The target was a DUF493 domain-containing protein from Bacteroidota.

Target sequence: MEPSQFRDLLNENNAWPSVYMFKFICPSDASTIAEVKGLFQGEISDLVMRDSSNGNYVSITIKTRVHDAGEVITYYEKASHIKGLMAL

Starting nanobody, numbered sequentially along the chain: QVQLQESGGGLVQAGGSLRLSCAASGTFSYIDTMGWYRQAPGKERELVASITRFGIIKYADSVKGRFTISRDNAKNTVYLQMNSLKPEDTAVYYCAVRVLLDLDSLEPYEYWGQGTQVTVSS

Computed backbone of the complex, before any changes:
Amino acid sequence: MEPSQFRDLLNENNAWPSVYMFKFICPSDASTIAEVKGLFQGEISDLVMRDSSNGNYVSITIKTRVHDAGEVITYYEKASHIKGLMAL
Amino acid sequence: QVQLQESGGGLVQAGGSLRLSCAASGTFSYIDTMGWYRQAPGKERELVASITRFGIIKYADSVKGRFTISRDNAKNTVYLQMNSLKPEDTAVYYCAVRVLLDLDSLEPYEYWGQGTQVTVSS
């Protein structure tokens, strides 16, 4: 998916501002988990974590209020620098 | 299992262009990152370009402005358009993907293609 296609999809499926749900999978170590949470600077309205089958990864579901599609994309861009992270 | 089918390599003169493609097939629930790596003789494998499912792109500095990565999520296919090719781009190019085989286990796996030779003559 091209970045402009993702922006259009976000705008088609959301009314802004709204609570947006992010799902990440990352290595299950404290520093990586802290990096993921730190992306949101305390603006988290809900957070759920679940360990992977083998315990090597953790899924992190974060809900936060976002003002537009650009903000969502910026979160994904910042998250992409976290080693081992997968965005769902 | 995930199978990767690469195509588009070959011999080209400096300044020319090639387009690589790689289609992923098999049993998986989610493809996150698709990318291209290359390895020249006597050198370590290096990232050329990668693209996430949400369109976040990374390029090696040596190819910025000359190569363009894109993906078609409906076809599970990644492309590399290589323009203004130089002899130093000569390498075996490998497709790689990071996947979840199923969403309940949440364990990522990495799969690699067999590689396709790109040779740029001066």
């Amino acid at each position: 998916m091209e970045p402009s296609q993702f922006r259009d999809l976000l705008n088609e499926n959301n009314a802004w501002p709204s609570v947006y749900m992010f799902k990440f999978i990352c290595p299950s170590d404290a520093s990586t988990i802290a990096e993921v949470k730190g992306l949101f600077q305390g603006e988290i309205s809900d957070l759920v974590m679940r360990d992977s089958s083998n315990g090597n990864y953790v899924s992190i579901t974060i809900k936060t209020r976002v003002h537009d599609a650009g903000e969502v994309i910026t979160y994904y861009e910042k998250a992409s620098h976290i080693k081992g992270l997968m965005a769902l | 299992q995930v199978q990767l089918q690469e195509s588009g390599g070959g011999l080209v003169q400096a300044g020319g262009s090639l387009r690589l493609s790689c289609a992923a097939s098999g049993t998986f629930s989610y493809i996150d990152t698709m990318g291209w790596y290359r390895q020249a003789p006597g050198k370590e494998r290096e990232l050329v370009a990668s693209i996430t499912r949400f369109g976040i792109i990374k390029y090696a500095d040596s190819v910025k402005g000359r190569f363009t990565i894109s993906r078609d999520n409906a076809k599970n296919t990644v492309y590399l358009q290589m323009n203004s090719l130089k002899p130093e781009d000569t390498a075996v190019y490998y497709c790689a993907v990071r996947v979840l085989l199923d969403l309940d286990s949440l364990e990522p796996y990495e799969y690699w293609g067999q590689g396709t030779q790109v040779t740029v003559s001066s």

All structures and effects were computed, not measured, with each effect coming from a comparison of predicted interfaces.

Trial 1 introduced p.Asp32Asn and p.Phe54His, which together were predicted to stabilize the complex. Asn32 in CDR1 stayed against target Met86 and added a hydrogen bond to the Ala87 backbone. His54 in CDR2 lost contact with target Ala87 but kept Phe6, Tyr76 and Leu88, and hydrogen-bonded to the Leu88 backbone. Both side chains plausibly suited the exposed backbone of the target's tail. This design became the template.

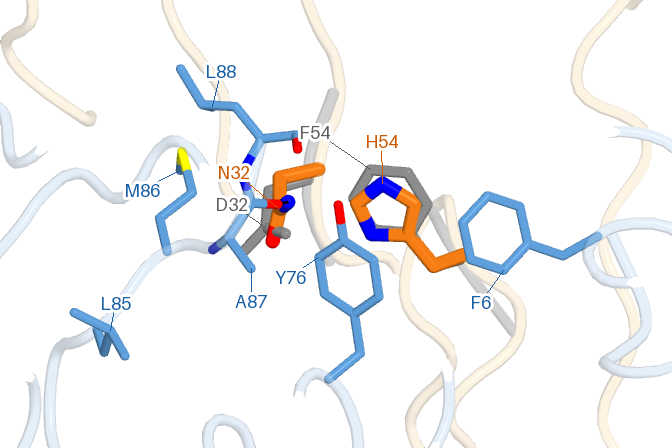
Mutations p.Phe54His and p.Asp32Asn (old side chains gray, new orange) beside target Phe6, Tyr76 and Leu85 to Leu88 (blue). In every panel, a dashed line is a polar contact in that particular model; only those that persist from model to model count as bonds in the text.

Trial 2 combined p.Gly55Ser, p.Val99Thr, p.Asp104Glu and p.Pro108Asp. Strong destabilization was predicted, and the template stayed. In CDR3, Pro108 had rested on target Ile25 and Tyr57, whereas Asp108 met Met86 instead. Binder Arg98 also lost hydrogen bonds to target Tyr57 and Gly84. A charge probably suited this hydrophobic patch poorly.

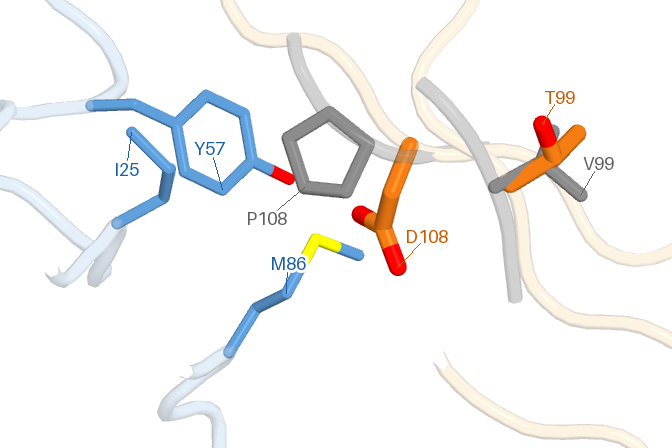
Mutations p.Pro108Asp and p.Val99Thr with target Ile25, Tyr57 and Met86.

In trial 3, p.Arg53Phe with p.Val99Ala was predicted to stabilize the complex and gave the next template. Before and after, these positions only grazed target Met1 and Met86, respectively. The benefit may have been indirect: binder Tyr30 regained contact with target Met86 and a hydrogen bond to the Ala87 backbone, while binder His54 reached Ala87.

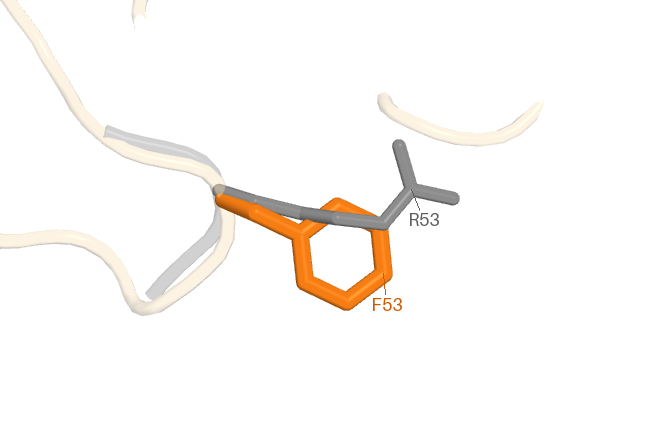
Mutation p.Arg53Phe, with no target residue close enough to draw.

Trial 4 paired p.Ile57Gly with p.Glu107Gln and was predicted to destabilize the complex severely, so neither was kept. The variant could not be placed reliably, leaving its contacts unknown. In the template, Ile57 had touched target Pro3, and Glu107 had hydrogen-bonded to target Ser52 and the Asn54 backbone.

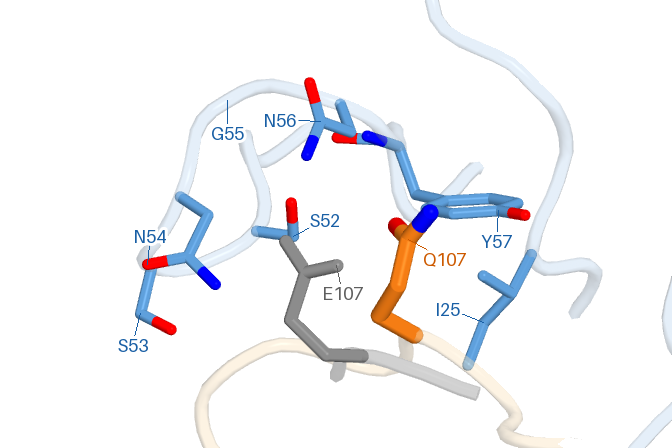
Mutation p.Glu107Gln, overlaid on the template's pose, near target Ser52, Asn54 and Tyr57.

For trial 5, p.Ile51Ala, p.Arg98Ile, p.Leu100Ile and p.Leu106Ile brought a large predicted destabilization and were dropped. Arg98 had hydrogen-bonded to the backbone of target Gly84 and Leu85, which an isoleucine side chain cannot do. Ile100 lost target Leu88, and Ile106 exchanged target Arg50 for Val58 and Ser59.

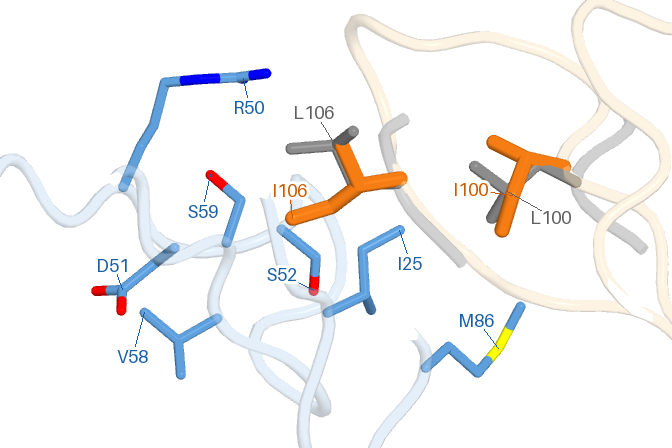
Mutations p.Leu106Ile and p.Leu100Ile with target Ile25, Arg50, Ser59 and Met86.

Trial 6 tested p.Gly55Ala and p.Leu106Phe, which left predicted stability about level and the template unchanged. Ala55 settled against target Met1, Glu2 and Pro3. Phe106 kept target Ile25, Arg50 and Ser52 and spread onto Asp51, Tyr57, Val58 and Ser59. Lost hydrogen bonds, from binder Ser105 to target Ser53 and binder Glu107 to target Asn54, may have offset this.

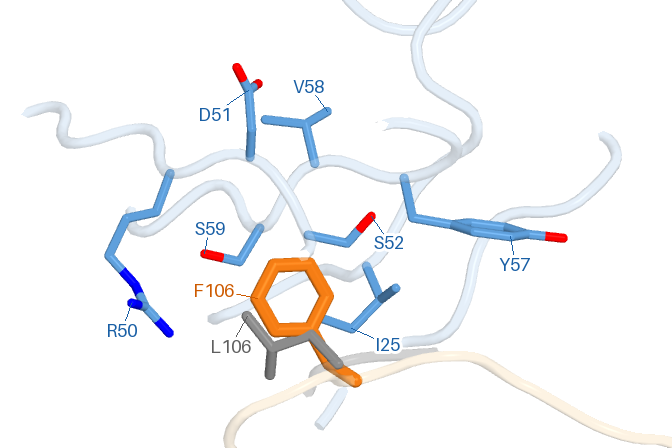
Mutation p.Leu106Phe with target Ile25, Arg50 to Ser52 and Tyr57 to Ser59.

Trial 7 carried p.Gly55Phe, p.Lys58Leu, p.Ser105His and p.Leu106Val. The set was predicted to destabilize the complex greatly and was discarded. Phe55 reached target Met1 and Phe6, but Leu58 could not replace the lysine's hydrogen bond to the target Ser80 backbone. His105 lost the backbone pairing with target Ser53, and Val106 fell short of target Arg50.

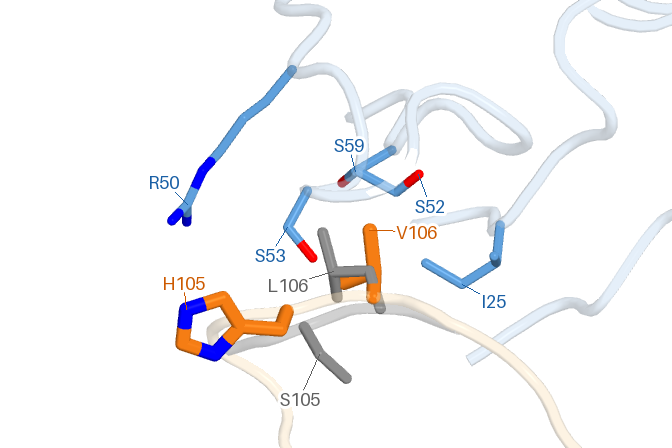
Mutations p.Leu106Val and p.Ser105His with target Ile25, Arg50, Ser52 and Ser53.

With p.Gly55Val and p.Asp104Glu, trial 8 made no clear difference to predicted stability, and the template stood. Val55 lay against target Met1 to Pro3 and Phe6, while Glu104 lost a backbone hydrogen bond to target Arg50. The tolerance of Glu104 here suggested it had not been the main problem in trial 2.

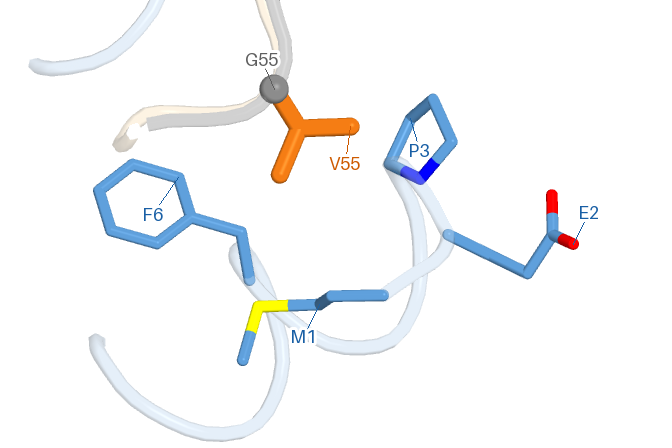
Mutation p.Gly55Val with target Met1, Glu2, Pro3 and Phe6.

Trial 9 made p.Tyr30Leu, p.Phe53Tyr, p.Ile56Thr and p.Leu100Arg, a combination predicted to be highly destabilizing and not retained. No dependable binding mode emerged. Leu100 had sat among target Ile25, Met86 and Leu88, an unlikely home for a charge, and Ile56 had leaned on target Tyr76 and Glu77, but the cause remained uncertain.

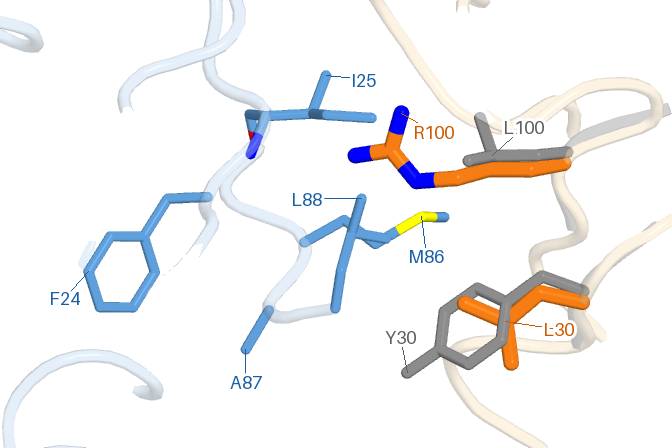
Mutations p.Tyr30Leu and p.Leu100Arg, overlaid on the template's pose, near target Ile25, Met86 and Leu88.

In trial 10, p.Tyr30Phe, p.Ile56Leu, p.Arg98Lys and p.Leu100Val were predicted to destabilize the complex sharply, leaving the template in place. Phe30 lacked the hydroxyl for bonding to target Ala87, and Val100 retained only target Met86. Lys98 preserved the charge but lost the backbone bonds to target Gly84 and Leu85, suggesting that these needed arginine's branched guanidinium group.

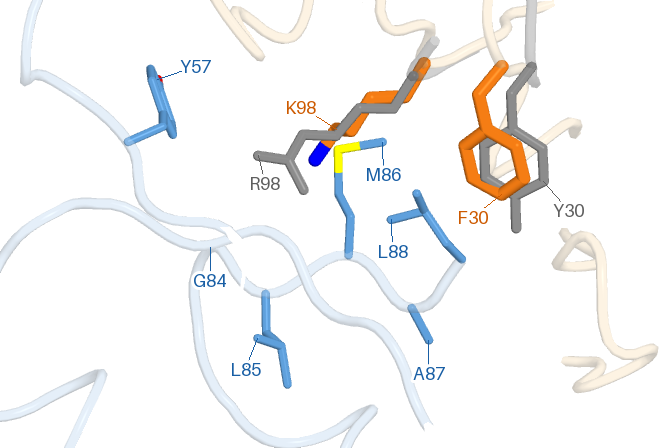
Mutations p.Tyr30Phe and p.Arg98Lys with target Gly84 to Leu88.

Trial 11 comprised p.Ile56Leu, p.Asp104Asn, p.Ser105Asn and p.Glu107Leu. Predicted stability fell steeply, and none was adopted. The first three preserved their contacts, whereas Leu107 still touched target Asn54 but lost the hydrogen bonds to it and to Ser52. This polar target loop probably favored a hydrogen-bonding partner.

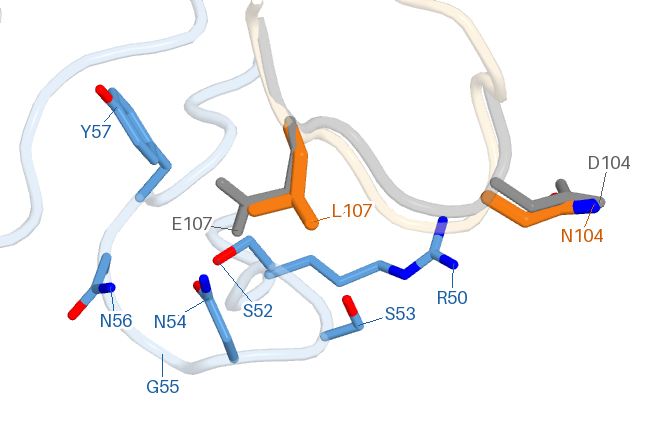
Mutations p.Glu107Leu and p.Asp104Asn with target Arg50 and Ser52 to Tyr57.

Trial 12 applied p.His54Ile, p.Gly55Phe, p.Lys58Gln and p.Leu106Asn, which were predicted to destabilize the complex heavily and were set aside. Gln58 maintained the bond to target Ser80. However, Ile54 lost target Ala87 and Leu88, including the hydrogen bond, and Asn106 lost target Arg50. The binder's framework residue Arg71 also lost its backbone pairing with target Met1.

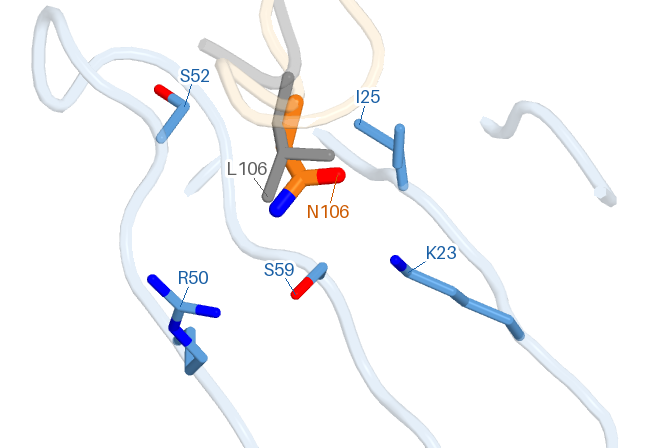
Mutation p.Leu106Asn with target Ile25, Arg50, Ser52 and Ser59.

The mutations of trial 13, p.Ala99Ser and p.Leu106Ile, were predicted to destabilize the complex, so the template remained. Ser99 still only brushed target Met86, and Ile106 added target Val58 and Ser59. Wider contact apparently did not compensate for hydrogen bonds lost from binder Arg98 to target Leu85 and binder Ser105 to target Ser53.

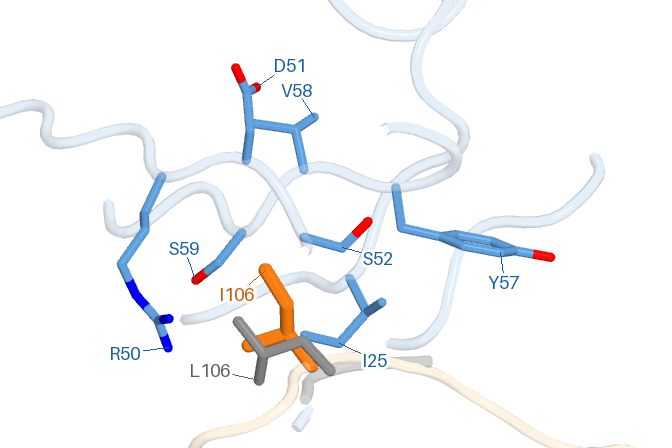
Mutation p.Leu106Ile with target Ile25, Arg50 to Ser52, Val58 and Ser59.

Trial 14 joined p.Ile51Asp to p.Leu106Met, with major destabilization predicted, and neither went forward. Met106 traded target Arg50 for Ser59, and Asp51 lost the isoleucine's faint contact with target Met1. Binder Phe53 now met target Tyr76, Ala79 and Ser80, while binder Tyr30 left target Met86 and Ala87. A charge at the normally inward-facing position 51 may have rearranged CDR2.

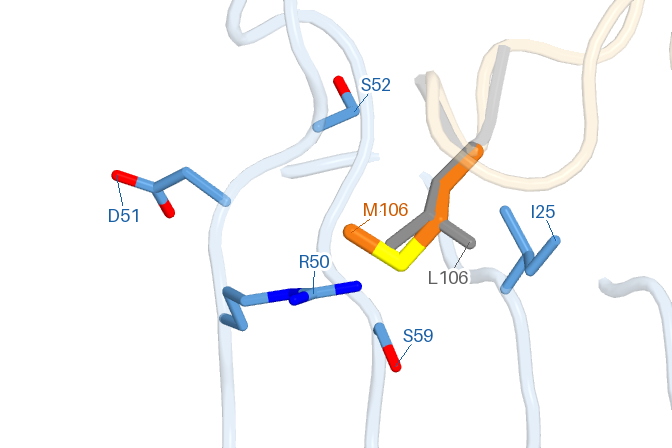
Mutation p.Leu106Met with target Ile25, Arg50, Ser52 and Ser59.

Trial 15 brought together p.Tyr30Ile, p.Phe53Ile, p.Gly55Ala and p.Leu106Phe. These were predicted to stabilize the complex and became the template. Ala55 and Phe106 repeated their contacts from trial 6, so the advantage over that trial came from the two isoleucines, separately or jointly. Ile30 gave up target Met86 and the Ala87 bond and scarcely reached Leu88, but Ile53 now rested against Leu88. Binder Pro108 also regained target Ile25.

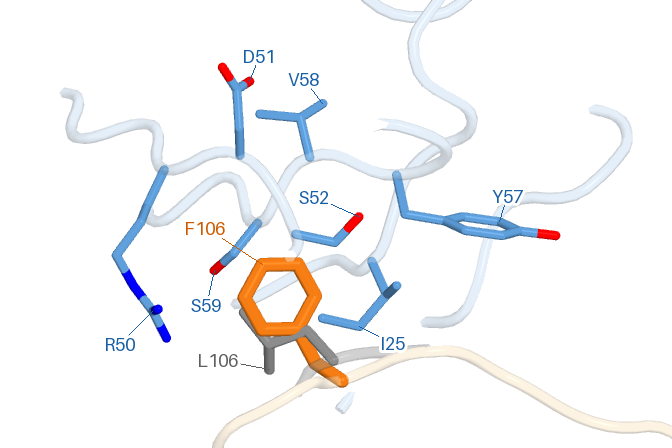
Mutation p.Leu106Phe with target Ile25, Arg50 to Ser52 and Tyr57 to Ser59.

In trial 16, p.Arg98Asn and p.Phe106Val were predicted to destabilize the complex and were not kept. Asn98 touched target Met86 but seemed too short to bond with Gly84 and Leu85. Val106 lost target Arg50, Asp51 and Val58, which the aromatic ring had covered.

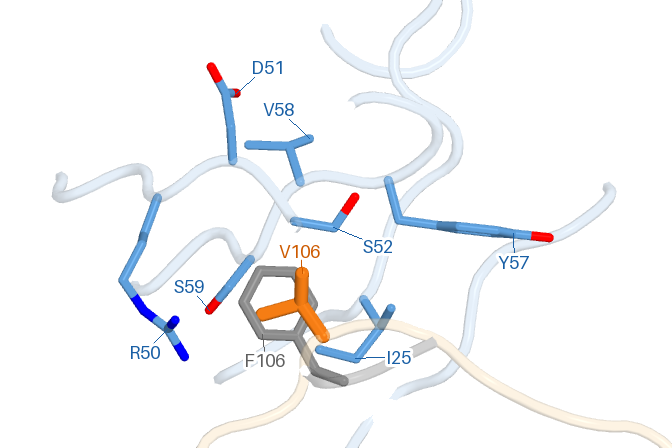
Mutation p.Phe106Val with target Ile25, Arg50 to Ser52 and Tyr57 to Ser59.

The best design was that of trial 15, predicted to form a far more stable complex than the start, with a confidently modelled interface. It carried p.Tyr30Ile, p.Asp32Asn, p.Arg53Ile, p.Phe54His, p.Gly55Ala, p.Val99Ala and p.Leu106Phe.

Final sequence: QVQLQESGGGLVQAGGSLRLSCAASGTFSIINTMGWYRQAPGKERELVASITIHAIIKYADSVKGRFTISRDNAKNTVYLQMNSLKPEDTAVYYCAVRALLDLDSFEPYEYWGQGTQVTVSS

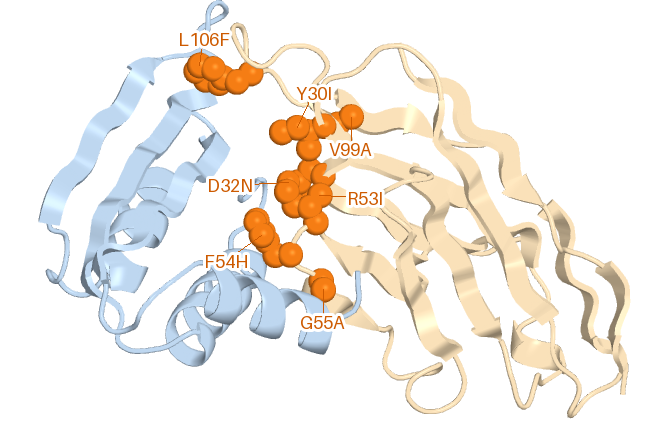
The final complex, with the target pale blue, the binder pale orange and side chains that differ from the start as orange spheres.

Although no mutation was tested alone, the predictions favored a binder that hydrogen-bonded to the backbone of the target's tail: Arg98 to target Gly84 and Leu85, Asn32 to target Ala87, and His54 to target Leu88. They favored nonpolar side chains around these bonds, with Leu100 on target Met86 and Leu88, Ile53 on target Leu88, and Pro108 on target Ile25 and Tyr57. On the target's strands, binder position 106 did best with phenylalanine or leucine, with Glu107 bonding to target Ser52 alongside. In CDR2, the favored arrangement put Ile56 on target Tyr76 and Glu77, a hydrogen-bond donor such as Lys58 at target Ser80, and a small residue at 55 by the target's N-terminus. The predictions disfavored combinations that replaced binder Arg98, His54 or Glu107, shortened Leu100, or placed a charge at binder position 51, 100 or 108.